# Reshaping a nanobody against an archaeal HEPN domain protein

The target was a HEPN domain-containing protein from Archaea, possibly a single domain of the full protein. The site lay on its helices, where acidic side chains mixed with leucines and other residues.

Target sequence: MDTSDIKLREVYILRDLSEYFRLREMLNEILSSYNVKSSLEILKKIERGELPEHPTYEDYLEAKSLEEDLKLLRESLKKQFEELI

Starting binder, a 126-residue nanobody: QVQLQESGGGLVQAGGSLTLSCAVSGLTYGSYVIGWFRQAPGKEREFVAAITWLSGTTYYTDSVKGRFTISRDNAKNTVFLQMNSLKPEDTAVYYCAAGRRLGGRTAGNPEKWEYWGQGTQVTVSS

Residues are numbered sequentially along each chain, not by an antibody scheme. All structures and binding effects here were predicted by computation, not measured in a laboratory.

At the start, the binder's CDR1 loop lay near target Arg15, Asp16 and Glu19, CDR2 near Ser65, Glu68 and Asp69, and CDR3 near Glu19, Met26 and Glu62. Each design changed the running best, initially this nanobody, and was compared with it.

## 1. Arg101Val

Scoring Arg101Val suggested poorer binding to the target. Binder Arg101, in CDR3, had rested against target Met26, whereas the valine variant could not be placed reliably. A short, branched side chain probably lacked the necessary reach, so arginine stayed.

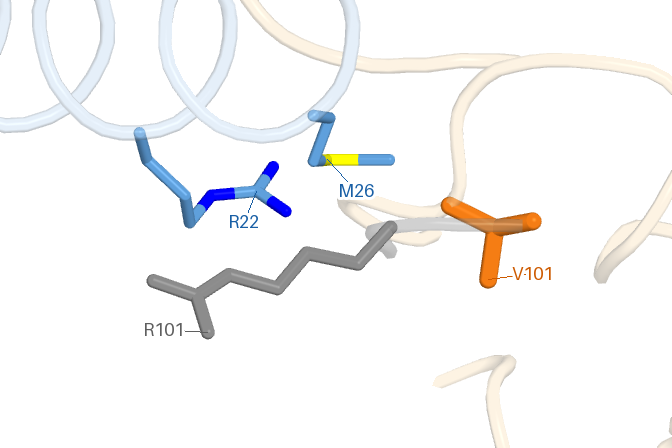
Arg101Val near target Arg22 and Met26, with the old side chain gray, the new one orange and target residues blue. Dashes in these pictures mark polar contacts in a single prediction; only those that persist from model to model count as bonds in the text.

## 2. Arg100Gly

The Arg100Gly variant's predicted affinity was far higher than that of the running best. In CDR3, Arg100 had formed a salt bridge with target Glu19 but sat close to the likewise positive target Arg22. Glycine only grazed Arg22, which now formed a backbone hydrogen bond with binder Arg101. Relief from repulsion or crowding apparently outweighed losing the bridge and some CDR1 contacts. The change was kept.

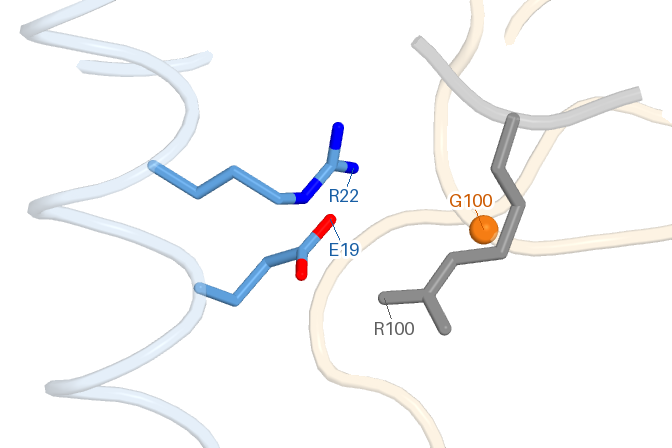
Arg100Gly beside target Glu19 and Arg22.

## 3. Thr52Tyr

Scoring of Thr52Tyr placed its predicted binding far below the running best. Thr52, in CDR2, had only brushed target Ser65 and Asp69, and tyrosine left no dependable model of the complex. There may have been too little room for a ring, and threonine remained.

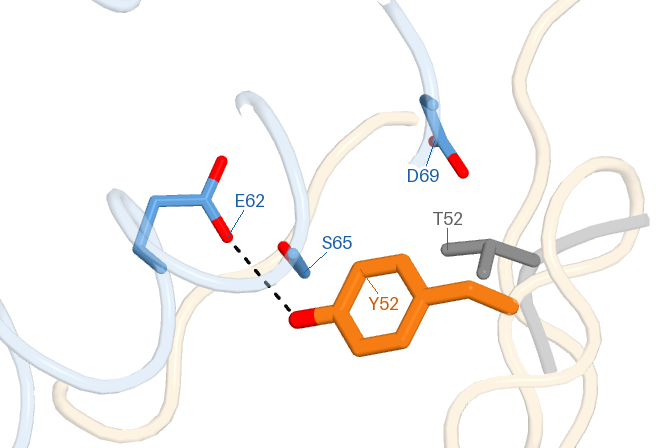
Thr52Tyr near target Glu62, Ser65 and Asp69.

## 4. Leu102Ile

The computed verdict on Leu102Ile was greatly reduced binding. Leu102, in CDR3, had scarcely met target Glu62, yet the isoleucine variant had no trustworthy binding position. The contacts did not explain this, though branching nearer the backbone might have disturbed the loop. Leucine stayed.

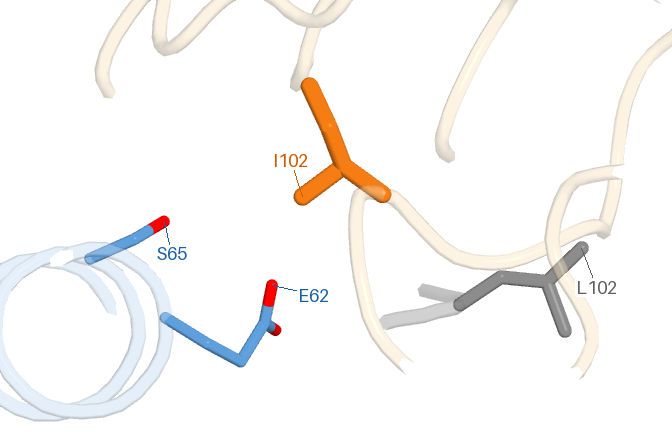
Leu102Ile, laid onto the earlier pose, near target Glu62 and Ser65.

## 5. Gly103Leu

With Gly103Leu in CDR3, affinity was expected to fall. Glycine had skimmed target Met26 and Glu62, and leucine merely skimmed Glu62 and Ser65. Some earlier contacts returned, but hydrogen bonds were lost from binder Thr57, Tyr59 and Arg101 to target Ser65, Glu62 and Arg22, respectively. The bulk seemingly unsettled that polar network, and the change was dropped.

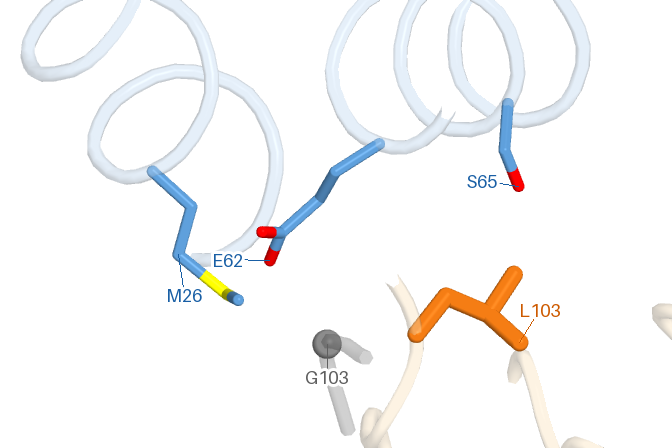
Gly103Leu near target Met26, Glu62 and Ser65.

## 6. Ser55Asn

In the Ser55Asn variant, the modelled interaction was strengthened. Ser55, in CDR2, had hydrogen-bonded to target Asp69 and leaned on Glu68. Asparagine kept the bonds to Asp69 and also reached the side chain and backbone of target Ser65, plausibly because its longer amide could bridge the two residues. Binder Leu54 also settled against target Leu72. This became the running best.

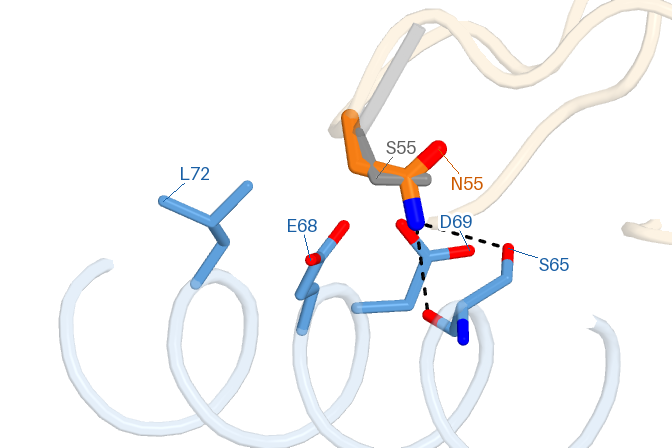
Ser55Asn beside target Ser65, Glu68 and Asp69.

## 7. Asn55Gly

Scoring Asn55Gly suggested much poorer binding. Glycine retained only the backbone hydrogen bond to target Asp69, giving up the side-chain bonds to Ser65 and Asp69. Since serine had also bonded to Asp69, a polar side chain seemed important here. Asparagine stayed.

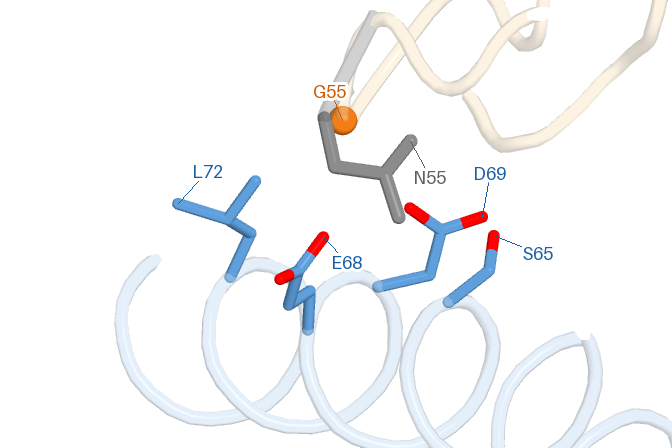
Asn55Gly beside target Ser65 and Asp69.

## 8. Thr57Leu

For Thr57Leu, predicted affinity was far lower than for the running best. Thr57, in CDR2, had nestled against target Ser65 and hydrogen-bonded to it. Leucine is larger and has no hydroxyl, which may explain why no convincing complex emerged. Threonine was retained.

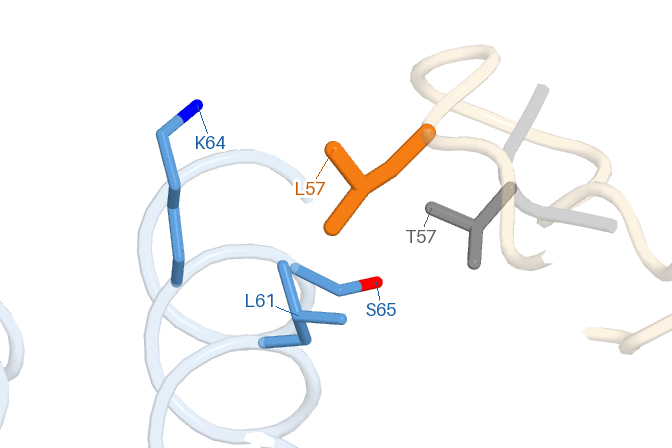
Thr57Leu near target Leu61, Lys64 and Ser65.

## 9. Leu54Ile

Scoring of Leu54Ile put its expected binding well below the running best. Leu54, in CDR2, had lain against target Leu72 and Leu73, but with isoleucine the binder's placement was uncertain. Both are hydrophobic, so this patch appeared sensitive to shape as well. Leucine stayed.

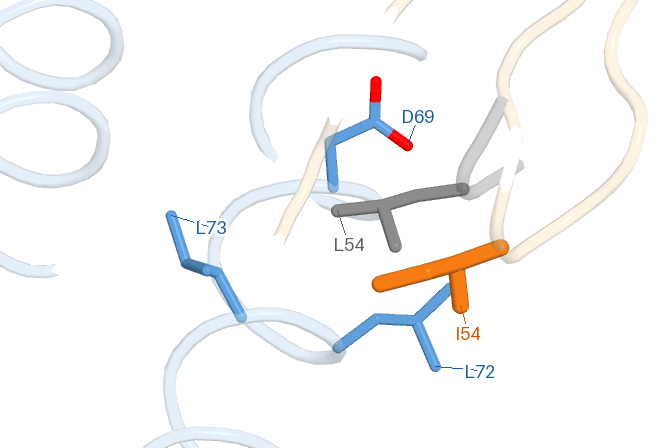
Leu54Ile beside target Asp69, Leu72 and Leu73.

## 10. Tyr29Ile/Leu54Arg/Asn55Asp

The computed verdict on Tyr29Ile/Leu54Arg/Asn55Asp was sharply reduced binding, with no reliable complex. Tyr29, in CDR1, had touched target Gln80. Arg54 put a charge where leucine had met the target's leucines, and Asp55 replaced a hydrogen-bond donor with an acid beside target Asp69. Any of the changes could have been responsible, and none was kept.

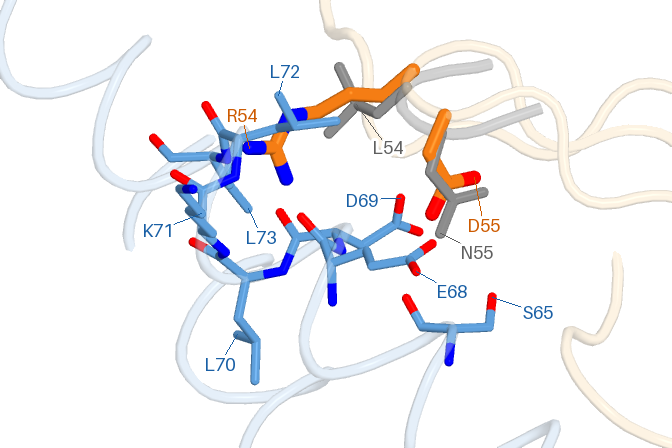
Asn55Asp and Leu54Arg, laid onto the earlier pose, near target Ser65, Asp69, Leu72 and Leu73.

## 11. Ser31Ala/Arg101Pro/Gly103Val

With Ser31Ala/Arg101Pro/Gly103Val, affinity was expected to fall steeply, and the binder could not be placed with confidence. Ser31, in CDR1, and Gly103 had made only glancing contacts. Arg101, however, by now formed salt bridges with target Glu62 and Asp69, hydrogen-bonded to Glu19, Arg22 and Ser65, and lay along Leu23 and Leu66. Proline lacks both its charge and its backbone NH, making that change the likeliest, though unproven, cause. The set was discarded.

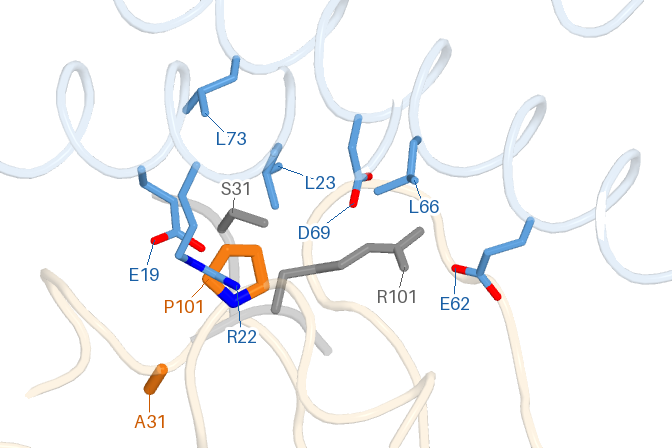
Arg101Pro and Ser31Ala, laid onto the earlier pose, near target Glu19, Leu23, Glu62 and Asp69.

## 12. Ser31Ala/Val33Ile/Gly103Ser

In the Ser31Ala/Val33Ile/Gly103Ser variant, the modelled interaction was greatly strengthened. Neither Ala31 nor Ile33, both in CDR1, touched the target consistently, while Ser103 sat against target Glu62, which glycine had only grazed. Binder Leu54 gained contact with target Asp69, and Arg101 engaged target Ser65 more fully, including its backbone. The loops may have been better seated, but no single change could be credited. All were carried forward.

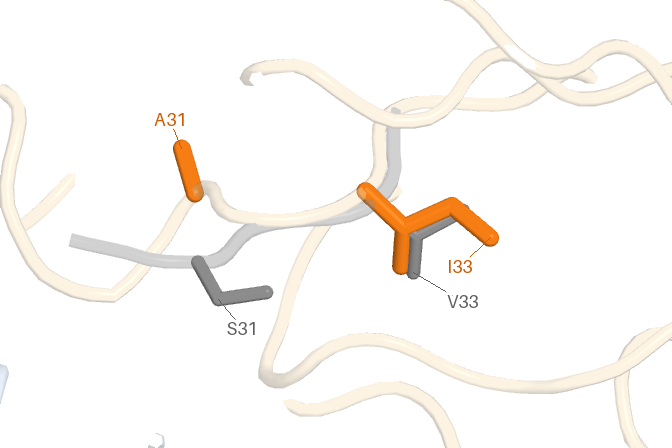
Ser31Ala and Val33Ile, with the old binder laid onto the new pose and no target residue close enough to draw.

## 13. Gly100Tyr

Scoring Gly100Tyr suggested far poorer binding. Glycine had been in faint contact with target Glu19 and Arg22, and tyrosine gave no credible complex. As this ring is uncharged, the result hinted that size, and not just charge, had counted against the original arginine. Glycine stayed.

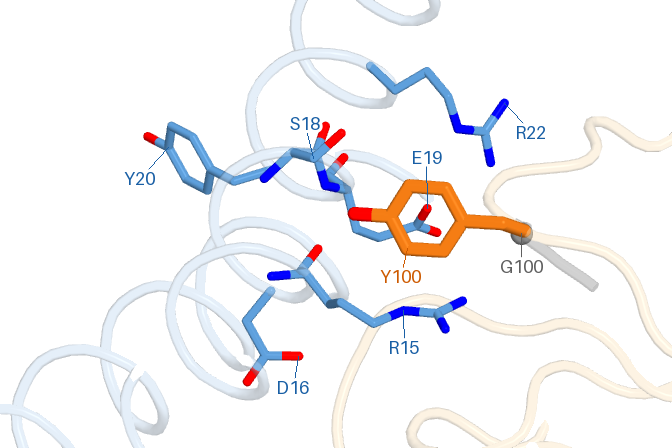
Gly100Tyr, laid onto the earlier pose, near target Arg15, Glu19 and Arg22.

## 14. Arg101Leu

The Arg101Leu variant's predicted affinity was much lower than that of the running best. Leucine kept the backbone bond to target Glu19 but lost the salt bridges to Glu62 and Asp69, lying instead against Asp69, Leu72 and Leu73. The binder shifted, bringing CDR1 to target Arg9 and Tyr12 while CDR2 lost contacts. Arginine apparently anchored the pose, and it was retained.

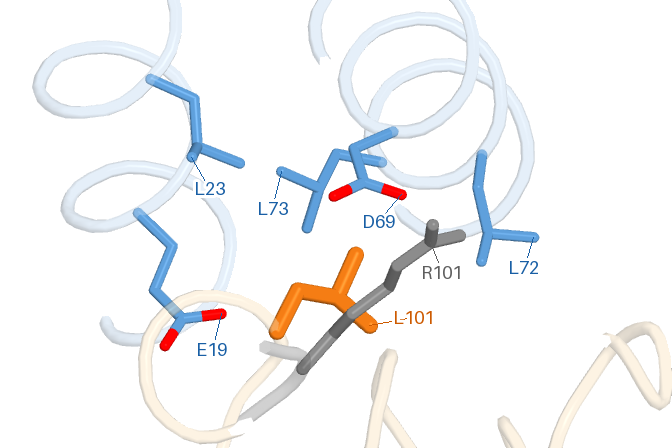
Arg101Leu, with the old binder laid onto the new pose, near target Glu19, Asp69, Leu72 and Leu73.

## 15. Asn55Ser

Scoring of Asn55Ser placed its predicted binding about level with the running best. Serine lost the bonds to target Ser65 but held those to Asp69, and binder Leu27 picked up target Leu8. Asparagine's earlier advantage therefore seemed to depend on the surrounding sequence, with bonding to Asp69 the common requirement. Asn55 stayed.

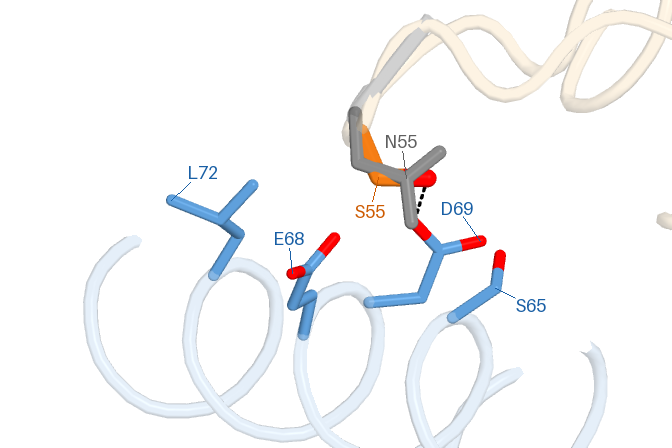
Asn55Ser beside target Ser65, Glu68 and Asp69.

## 16. Arg101Ser

The computed verdict on Arg101Ser was greatly reduced binding, with no dependable placement. Serine is polar but too short to lie along target Leu23 and Leu66, and it has no charge to pair with Glu62 and Asp69. Polarity alone seemed insufficient, so arginine remained.

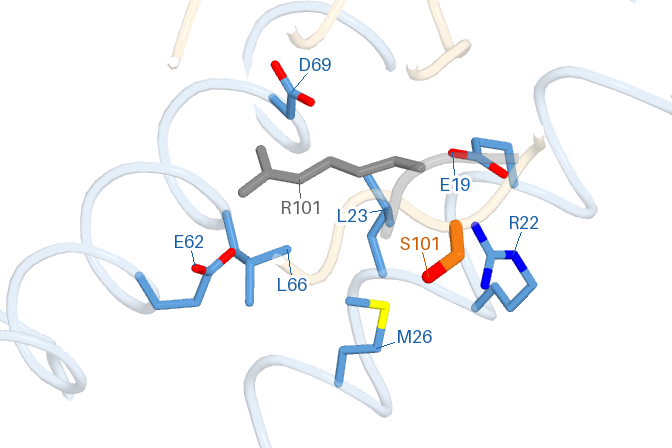
Arg101Ser, laid onto the earlier pose, near target Leu23, Glu62, Leu66 and Asp69.

## 17. Tyr32Phe/Gly100Leu/Ser103Tyr

With Tyr32Phe/Gly100Leu/Ser103Tyr, affinity was expected to drop sharply. Tyr32, in CDR1, had hydrogen-bonded to target Arg15 and Asp16, whereas phenylalanine, lacking the hydroxyl, just brushed Arg15. Leu100 added no firm contact. Tyr103 reached target Met26, Glu29 and Ile30, but binder Arg101 loosened its hold on target Ser65. The new contacts apparently failed to offset the losses, though the changes could not be separated. None was kept.

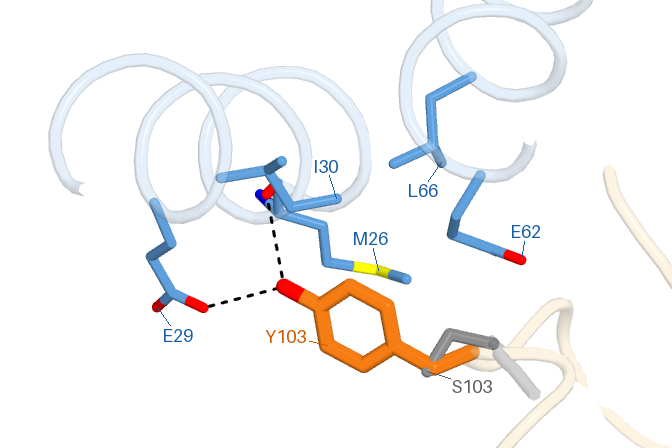
Ser103Tyr near target Met26, Glu29, Ile30 and Glu62.

## 18. Leu54Lys

In the Leu54Lys variant, the modelled interaction was severely weakened, and the binding position was unresolved. Leucine had fitted against target Asp69, Leu72 and Leu73. Lysine might have paired with the acid, but its flexible, charged side chain probably suited the leucines poorly. Leu54 stayed.

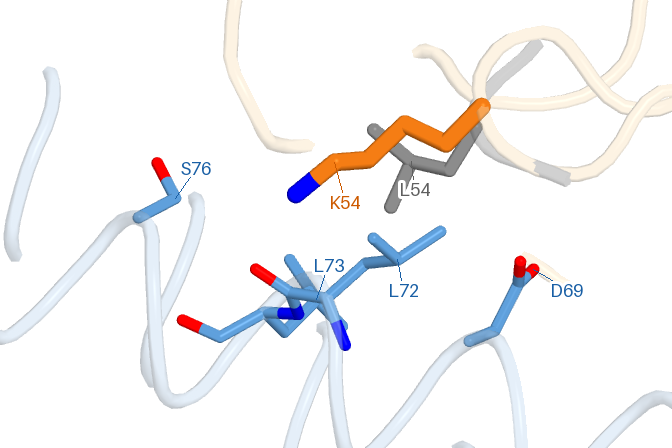
Leu54Lys, laid onto the earlier pose, near target Asp69, Leu72 and Leu73.

## 19. Arg101Lys/Ser103Gly/Arg105Gly

Scoring Arg101Lys/Ser103Gly/Arg105Gly suggested much poorer binding, without a reliable complex. Lysine kept the charge at 101 but lacked arginine's broad hydrogen-bonding head. The glycines removed the side chains that had met target Glu62 and formed a salt bridge with Asp59, and may have loosened CDR3. Their separate effects were unknown, and the running best stood.

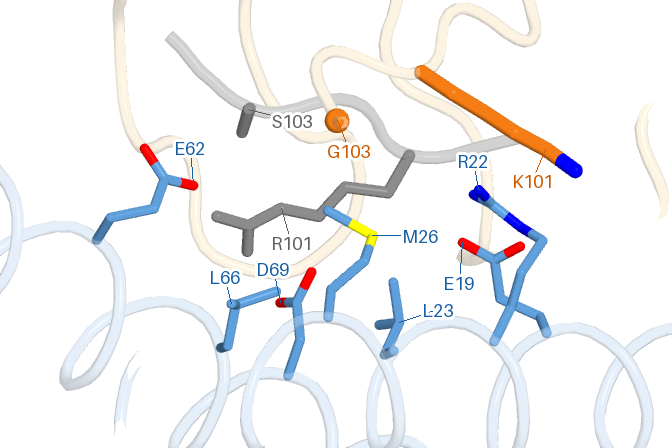
Arg101Lys and Ser103Gly, laid onto the earlier pose, near target Met26, Glu62, Leu66 and Asp69.

## What this target wants from a binder

The best design overall was design 12, carrying Ser31Ala/Val33Ile/Ser55Asn/Arg100Gly/Gly103Ser. It had a confidently modelled interface and was predicted to bind far better than the starting nanobody.

Final sequence: QVQLQESGGGLVQAGGSLTLSCAVSGLTYGAYIIGWFRQAPGKEREFVAAITWLNGTTYYTDSVKGRFTISRDNAKNTVFLQMNSLKPEDTAVYYCAAGGRLSGRTAGNPEKWEYWGQGTQVTVSS

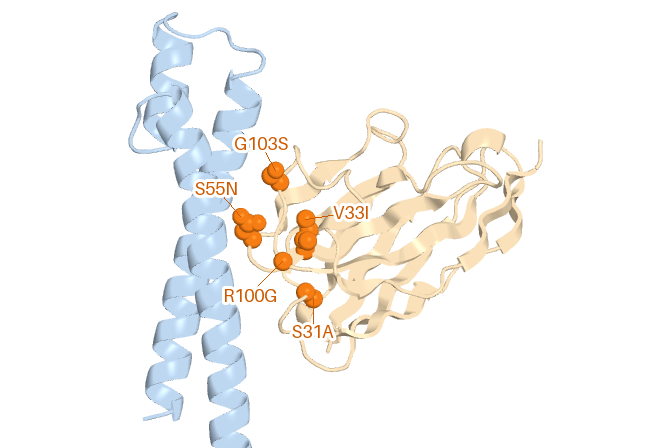
The final complex, with the target pale blue, the binder pale orange and side chains differing from the start as orange spheres.

In CDR3, the predictions favored arginine at 101, long enough to lie along target Leu23 and Leu66 and charged to pair with Glu62 and Asp69. They favored glycine at 100 beside target Arg22, leucine at 102, and a small residue at 103, where serine met target Glu62. Binder Arg105 added a salt bridge to target Asp59.

In CDR2, they favored leucine at 54 against target Leu72 and Leu73, asparagine or serine at 55 for target Asp69, and threonine at 57 for target Ser65. Binder Tyr59 hydrogen-bonded to target Glu62, while Tyr29 and Tyr32 in CDR1 covered the region around target Arg15 and Asp16, although none of these tyrosines was changed alone.

The predictions argued against bulk at binder positions 52, 100 and 103, isoleucine at 54 or 102, charge at 54, and removing the polar groups at 55, 57 or 101.